# Designing an antibody Fv against ribonuclease VapC

The target is ribonuclease VapC: MILDTNYLIDLFSGKSRAHEKAEDLQRNQEIQRVPVPVLSELEYGAEWVLDEHERRRIRNLSRMYSITRLDEEMAIRAGQLLARADGSAGSETGPDMIDALVASVAETVDERVVTDNVTDFERLGVSVESF

The starting Fv, numbered sequentially along each chain: VH: DVQLQESGPSLVKPSQTLSLTCSVTGDTRSSRHWSWIRKFPGNRLEYMGYVSYDGSTYYNPSLKSRISITRDTSKNQYYLDLNSVTTEDTATYYCANTGFSYWGQGTLVTVSA VL: DIVLTQSPATLSVTPGNSVSLSCRASQSVKPWLHWYQQKSHESPRLLIKAASTRLSGIPSRFSGSGSGTDFTLSINSVETEDFGMYFCQQLRQLPFTFGGGTKLEIK

Folding the sequences together gives this model.
Amino acid sequence: MILDTNYLIDLFSGKSRAHEKAEDLQRNQEIQRVPVPVLSELEYGAEWVLDEHERRRIRNLSRMYSITRLDEEMAIRAGQLLARADGSAGSETGPDMIDALVASVAETVDERVVTDNVTDFERLGVSVESF
Amino acid sequence: DVQLQESGPSLVKPSQTLSLTCSVTGDTRSSRHWSWIRKFPGNRLEYMGYVSYDGSTYYNPSLKSRISITRDTSKNQYYLDLNSVTTEDTATYYCANTGFSYWGQGTLVTVSA
Amino acid sequence: DIVLTQSPATLSVTPGNSVSLSCRASQSVKPWLHWYQQKSHESPRLLIKAASTRLSGIPSRFSGSGSGTDFTLSINSVETEDFGMYFCQQLRQLPFTFGGGTKLEIK
């Protein structure tokens, strides 16, 4: 399972739906991966939006989850996925490059993305685990 | 908890410099940026800029080079200077913490001849 | 700059009814959107951070939702203390722009 930014934000803020999903993933012994682009997005929030408690949880992500690096092939694939998604929806109302990078990781490892943004990830052509 | 309070003159003449102080008390260890925001008489809010704990700044391009935001870390005070004011700068001025969960009470500044 | 368009500009409601306030962004800002309440002669009060996270002390009748460019603040069973101005703010890109506001008033 590939963990997206909004799932982790909701989990760290104590939202019941995210917490229930986390329990399901653990009960099913799912491998839970955090792609490196998600770390970038979380750190942006830590700078401007998130409190110190949430910041500490972000710093501890690697103790809880497998951090998945981005390679050249994934970066190239993200550009292809985004370009195809933009062609159908326009540049102002669809997935962004971070979403596309997350999707390329999910595609490469053949895993589902845990997110509440089902539409954008389906446009990128990857399977979604909604919460 | 953090408490913020704006202070300064309530009346400024055109072409002068508007100078305000934000005084901060409480636990500031989690705050990195201190922002200034203003609200015009028509209820439009404008983000003006920030100063960070390390002294770095951001200024809204709409204010061009008229704005300066500075700090005195020993006093836990943050300062807004807005140069060459006109009547269009009449607004209520607020300071806020990094997460915008704490705001000062606001201070109305009228620019009038 | 990212433009936030709030609608409606004014919303008249009878206490006890539920309402939804809209904020639409000119480009994606998810999840970095805040909702504020501001009553007359008061400073803005942060209700919802990061699109959907209610701050401590905010009544559970307030909730935020939305994705991409379209965001909603919902108030279940409006109370008389809820009347006032509501603003959205994006924190995706400097300058951190605000919406024009929605006035919630008694019908």
């Amino acid at each position: 399972m590939i963990l997206d930014t909004n799932y982790l934000i909701d989990l760290f803020s104590g939202k019941s739906r995210a917490h229930e999903k986390a329990e399901d993933l653990q009960r099913n012994q799912e491998i839970q991966r955090v792609p490196v682009p998600v770390l970038s997005e979380l750190e942006y929030g830590a700078e401007w939006v998130l409190d110190e408690h949430e910041r500490r949880r972000i710093r501890n992500l690697s103790r809880m989850y497998s951090i998945t690096r981005l390679d050249e092939e994934m970066a190239i694939r993200a550009g292809q996925l985004l370009a195809r998604a933009d062609g159908s929806a326009g540049s102002e109302t669809g997935p962004d490059m971070i979403d596309a990078l997350v999707a390329s990781v999910a595609e490469t490892v053949d895993e589902r993305v845990v997110t509440d943004n089902v539409t954008d990830f389906e446009r990128l052509g990857v399977s979604v685990e909604s919460f | 908890d953090v408490q913020l309070q704006e202070s300064g003159p309530s009346l400024v003449k055109p072409s002068q410099t508007l100078s305000l102080t934000c005084s901060v008390t409480g636990d500031t260890r989690s705050s990195r940026h201190w922002s200034w925001i203003r609200k015009f008489p028509g209820n439009r809010l404008e983000y003006m800029g920030y100063v960070s704990y390390d002294g770095s700044t951001y200024y809204n391009p709409s204010l061009k080079s008229r704005i300066s935001i500075t700090r005195d870390t020993s006093k836990n005070q943050y300062y807004l200077d807005l140069n060459s004011v006109t009547t269009e700068d009449t607004a209520t001025y607020y300071c806020a913490n990094t997460g915008f969960s704490y705001w000062g009470q606001g201070t109305l500044v009228t620019v009038s001849a | 700059d990212i433009v936030l368009t709030q609608s409606p500009a004014t919303l008249s409601v009878t206490p006890g009814n539920s309402v939804s306030l809209s904020c639409r962004a000119s480009q994606s800002v998810k999840p970095w959107l805040h909702w504020y309440q501001q009553k007359s002669h008061e400073s803005p009060r942060l209700l919802i951070k990061a699109a959907s996270t209610r701050l401590s002390g905010i009544p559970s009748r307030f909730s935020g939702s939305g994705s991409g460019t379209d965001f909603t603040l919902s108030i279940n069973s409006v109370e008389t203390e809820d009347f006032g101005m509501y603003f959205c703010q994006q924190l995706r890109q400097l300058p951190f722009t605000f919406g024009g506001g929605t006035k919630l008033e008694i019908k």

All structures and binding effects here are computed, not measured.

## Trial 1

What follows from the light-chain swaps S28→K and F96→L?

Predicted binding is about the same, so neither is kept. Light-chain S28 has no stable contact, whereas K28 forms salt bridges with target D99 and D120. L96, like the phenylalanine it replaces, rests against target W48. Heavy-chain H33 loses its hydrogen bond to target E47, so gains and losses may cancel.

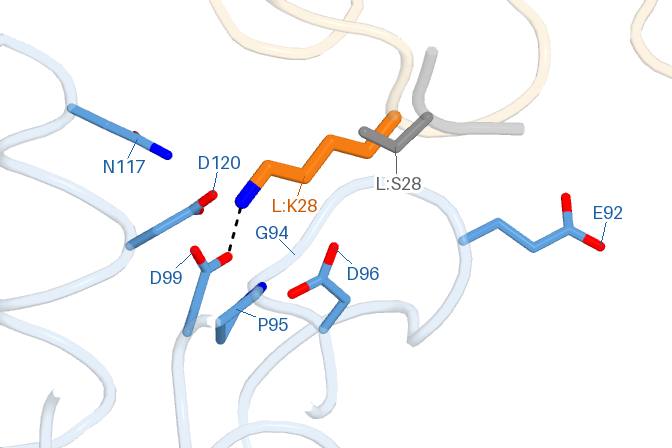
Light-chain S28→K near target E92, D96, D99 and D120, with the old side chain gray, the new one orange and target residues blue. Each close-up shows one of several predicted models, with close polar atoms joined by dashes; the description keeps to bonds found in a majority of the models.

## Trial 2

Do the conservative heavy-chain swaps S30→T and T98→S matter?

The variant ties in silico and is set aside. Heavy-chain position 30 trades a backbone hydrogen bond with target R55 for packing against target E52. At 98, threonine lies against target W48, which the smaller serine only grazes.

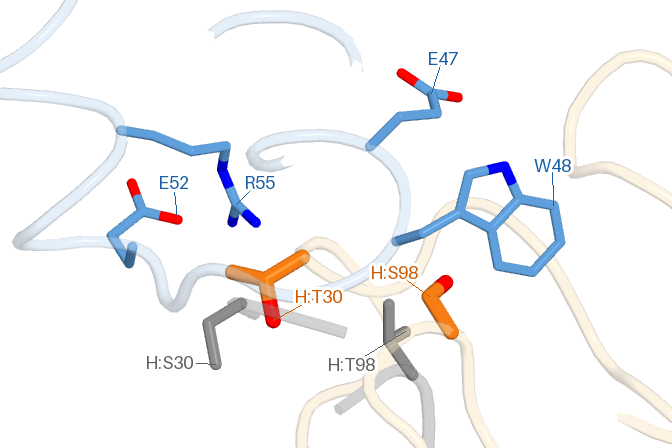
Heavy-chain S30→T and T98→S with target E47, W48, E52 and R55.

## Trial 3

How does the design fare with light-chain K30→R and S52→R?

It outperforms the start in silico, and both swaps are kept. In CDR-L1, K30 hardly reaches the target, but R30 forms salt bridges with target E41, D96 and D99 and packs against I98. In CDR-L2, R52 retains a backbone hydrogen bond to target K15 and, despite that nearby positive charge, pairs with target D10 and D116. Complementing these acidic patches probably helps, though neither swap is tested alone.

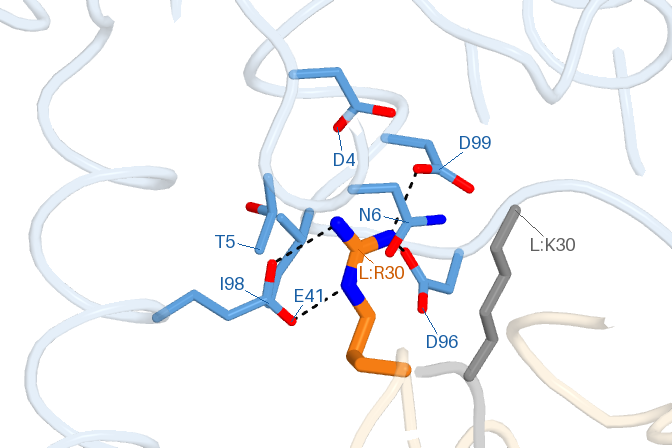
Light-chain K30→R with target E41, D96, I98 and D99.

## Trial 4

What happens with light-chain R30→T and P31→H?

The predicted loss is large, and both are dropped. The model cannot place the variant reliably, so its contacts are unknown. Short, neutral threonine cannot reproduce arginine's salt bridges to target E41, D96 and D99, a plausible cause. Replacing the proline, which only skims the target, might also alter the loop.

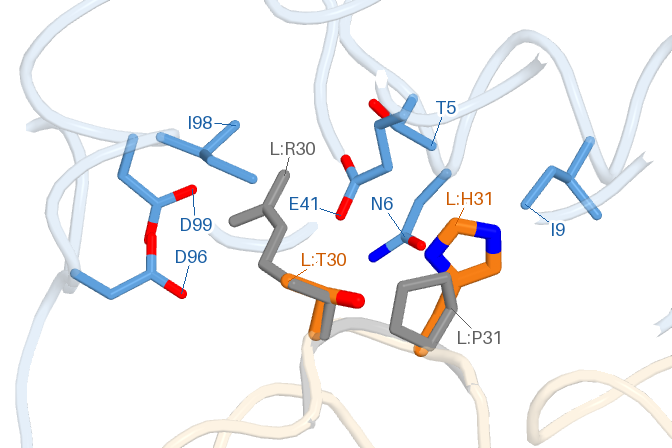
Light-chain R30→T and P31→H, overlaid on the earlier pose, with target N6, I9, E41, D96 and D99.

## Trial 5

What is the effect of heavy-chain G99→N with light-chain T53→V?

The pair brings a predicted gain and joins the best design so far. Heavy-chain position 99 exchanges a backbone hydrogen bond with target W48 for packing against target V49. Light-chain V53 settles against target S13, which threonine only brushes. A closer fit at either site could be responsible.

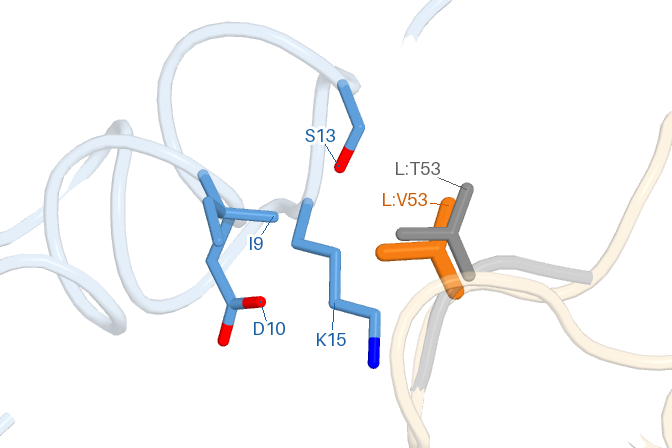
Light-chain T53→V with target I9, D10, S13 and K15.

## Trial 6

Where do heavy-chain R32→W and light-chain L91→D lead?

By the model, this variant is far less likely to bind, and it is discarded. No dependable pose emerges, leaving only the old contacts as clues. Heavy-chain R32 forms a salt bridge with target E47, which tryptophan cannot do. Light-chain L91 packs against target V49, where burying a charged aspartate would probably be costly.

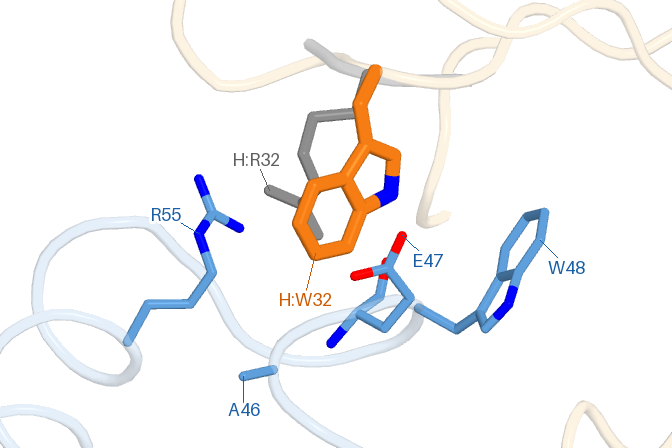
Heavy-chain R32→W, overlaid on the earlier pose, with target A46, E47, W48 and R55.

## Trial 7

What comes of heavy-chain T98→W together with light-chain W32→S?

The variant underperforms severely in silico and is not kept. Its placement is uncertain. Before the swap, light-chain W32 spreads across target I9, E41, Y44, G45 and V49, a surface serine is too small to cover. Tryptophan at heavy-chain 98 might also crowd target E47 and W48, which threonine lightly touches.

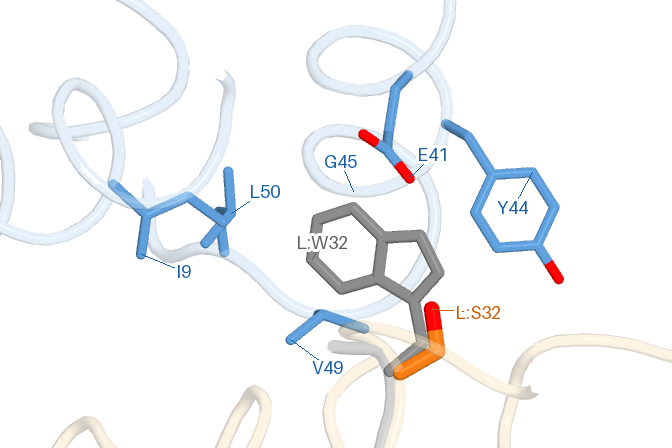
Light-chain W32→S, overlaid on the earlier pose, with target I9, E41, Y44, G45 and V49.

## Trial 8

How does the model respond to heavy-chain S30→G and light-chain L91→N?

It predicts a large loss, so the best design so far stands. The new pose is too uncertain to interpret. Heavy-chain S30 has only marginal contact beforehand, so suspicion falls on putting a polar residue beside the hydrophobic target V49. That fits trial 6, although both trials include a second swap, and glycine could loosen its loop.

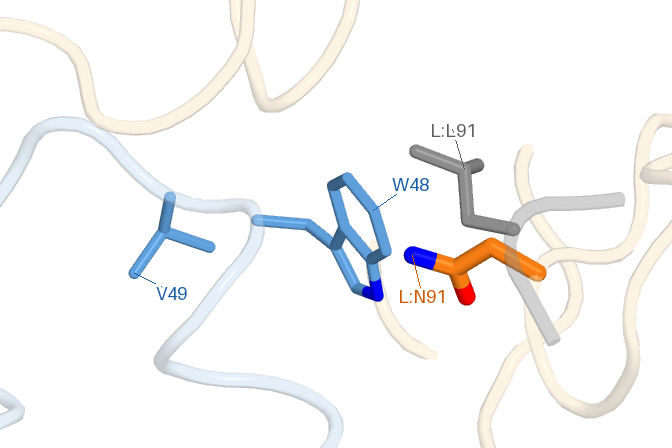
Light-chain L91→N with target W48 and V49.

## Trial 9

What does light-chain P31→R do on its own?

It outperforms the best design so far in silico and is carried forward. Proline simply packs against target I9. Arginine preserves that contact, hydrogen-bonds to the side chain and backbone of target N6, and forms a salt bridge with target D10. The credit belongs to this swap, probably because its long stem packs while its charged tip finds polar partners.

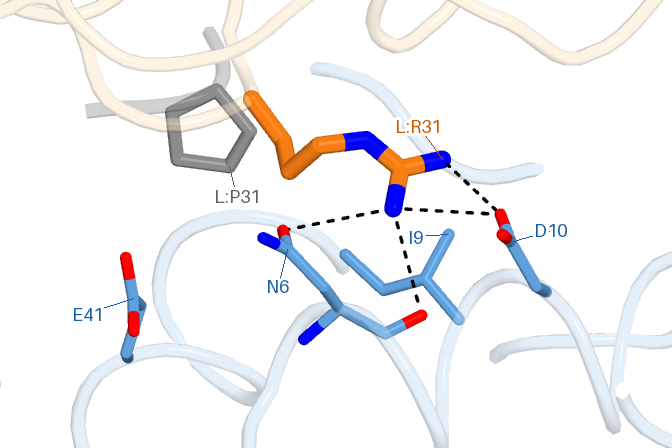
Light-chain P31→R with target N6, I9, D10 and E41.

## Trial 10

What happens with light-chain R30→F and Q93→I?

Binding becomes far less likely by the model, and neither is retained. Light-chain F30 packs against target T5, N6, I9 and E41, but the salt bridges to E41, D96 and D99 vanish. Light-chain R31 and W32 also lose contacts, while position 93 contributes little before or after. Hydrophobic packing seems a poor substitute for charge in this acidic patch.

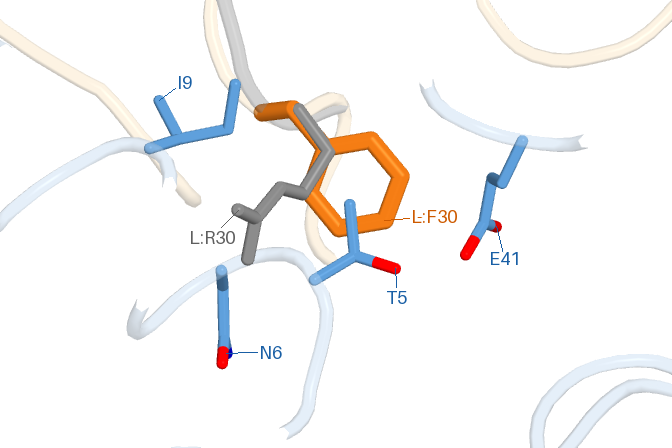
Light-chain R30→F, with the old binder overlaid on the new pose, near target T5, N6, I9 and E41.

## Trial 11

How do heavy-chain H33→V and Y50→S compare with the best design so far?

They underperform in silico and are dropped. Both original rings lie against target W48. Valine maintains that packing but cannot make histidine's hydrogen bond to target E47, and serine scarcely reaches W48. New contacts elsewhere apparently fail to compensate.

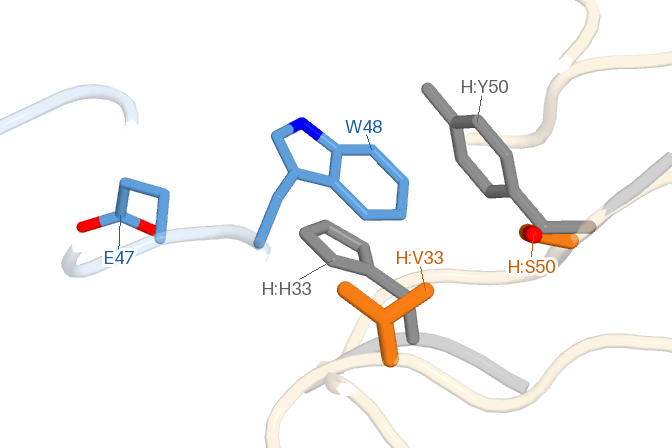
Heavy-chain H33→V and Y50→S with target E47 and W48.

## Trial 12

What results from light-chain R92→W and Q93→I?

The prediction is essentially unchanged, and the pair is not adopted. Light-chain W92 keeps the backbone hydrogen bond to target Y44 and adds packing against target Y44 and I98, without evident benefit. Position 93 remains peripheral. Tolerance of Q93→I here suggests that R30→F drives the loss in trial 10.

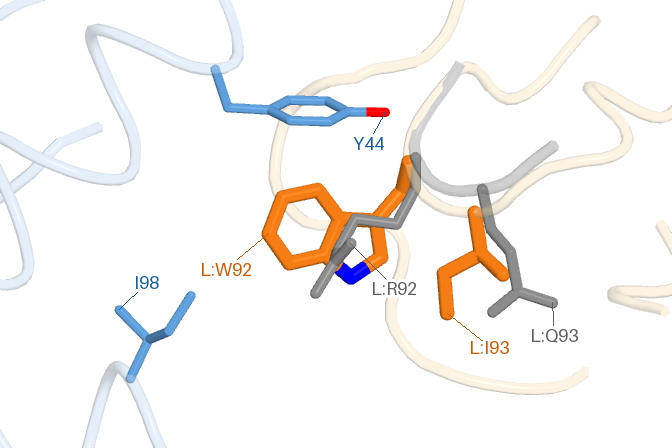
Light-chain R92→W and Q93→I with target Y44 and I98.

## Trial 13

What does heavy-chain R32→H do alone?

It comes out level in silico, so arginine stays. The salt bridge to target E47 disappears, and histidine finds no lasting partner. That bridge therefore looks dispensable, which points toward light-chain L91→D in trial 6, though tryptophan's bulk could also have mattered there.

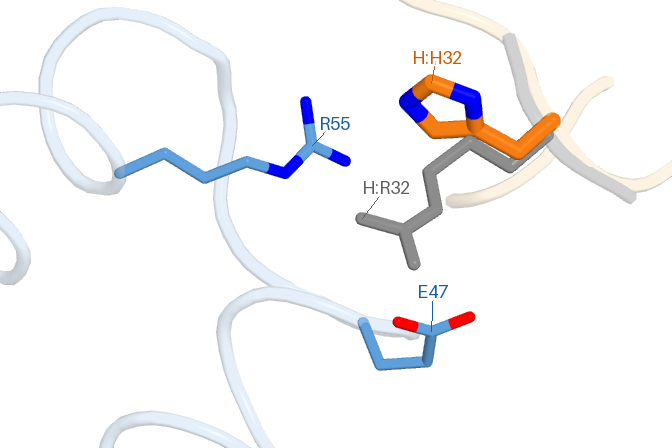
Heavy-chain R32→H with target E47 and R55.

## Trial 14

How do light-chain R92→V and F96→W fare?

They produce a large predicted loss and are discarded. Valine retains the backbone hydrogen bond to target Y44, and the new tryptophan still meets target W48. Light-chain R31 loses packing against target N6, but the heavy chain gains packing elsewhere. These contacts do not explain so large a drop.

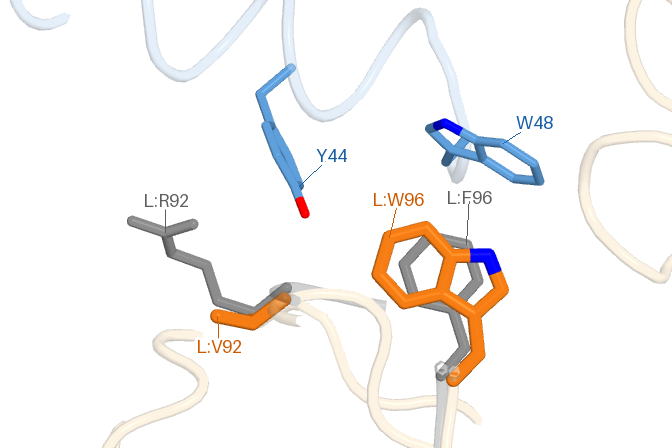
Light-chain R92→V and F96→W with target Y44 and W48.

## Trial 15

What follows from heavy-chain H33→Y and light-chain R30→K?

The variant is less likely to bind, by the model, and is not kept. Tyrosine preserves histidine's contacts with target E47 and W48. Lysine preserves the salt bridges but no longer packs against target D96 and I98, and light-chain R31 and W32 lose contacts too. Arginine's flat, broad tip may offer more than charge, although the tyrosine could share the blame.

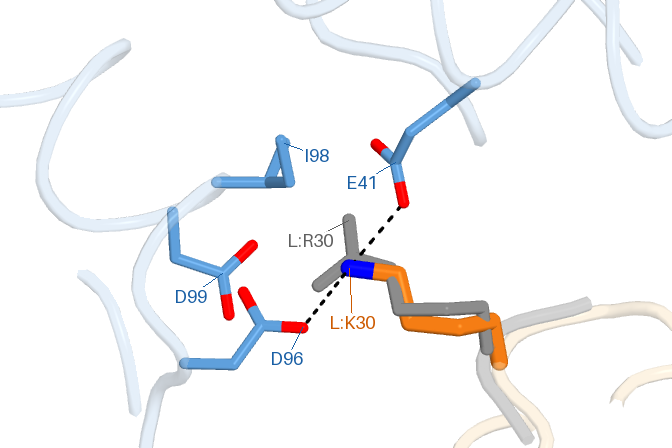
Light-chain R30→K with target E41, D96, I98 and D99.

## What the target wants from a binder

The best design overall comes from trial 9 and far outperforms the start in silico, with a confidently modelled interface. It carries heavy-chain G99→N and light-chain K30→R, P31→R, S52→R and T53→V.

Its sequence: VH: DVQLQESGPSLVKPSQTLSLTCSVTGDTRSSRHWSWIRKFPGNRLEYMGYVSYDGSTYYNPSLKSRISITRDTSKNQYYLDLNSVTTEDTATYYCANTNFSYWGQGTLVTVSA VL: DIVLTQSPATLSVTPGNSVSLSCRASQSVRRWLHWYQQKSHESPRLLIKAARVRLSGIPSRFSGSGSGTDFTLSINSVETEDFGMYFCQQLRQLPFTFGGGTKLEIK

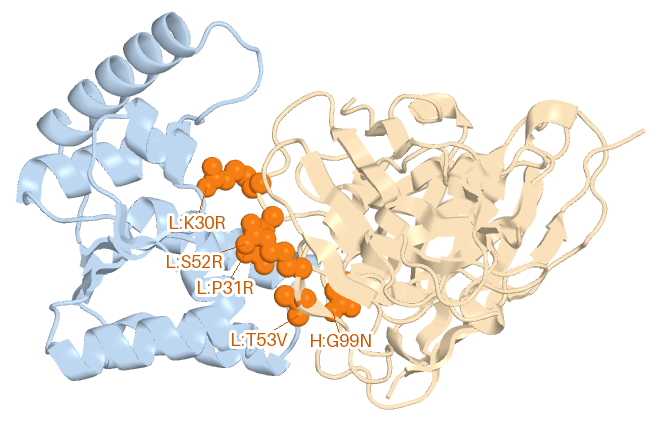
The final complex, with the target pale blue, the binder pale orange and side chains that differ from the start as orange spheres.

The predictions favor arginines facing the target's acidic patches: light-chain R30 toward E41, D96 and D99, light-chain R31 toward D10 and nearby N6, and light-chain R52 toward D10 and D116. Only R31 has its benefit isolated.

They also favor rings and hydrophobic side chains around target Y44, W48 and V49. Light-chain W32 and L91 cover V49, while heavy-chain H33 and Y50 and light-chain F96 surround W48. Heavy-chain N99 and light-chain V53, favored as a pair, add compact packing.

Heavy-chain positions 30 and 32 and light-chain 92 and 93 tolerate some changes, and extra contacts alone do not ensure a predicted gain. Judging from paired swaps, the changes to avoid are neutral residues at light-chain 30, polar ones at light-chain 91, smaller replacements for the rings at light-chain 32 and heavy-chain 33 and 50, and light-chain V92 combined with W96.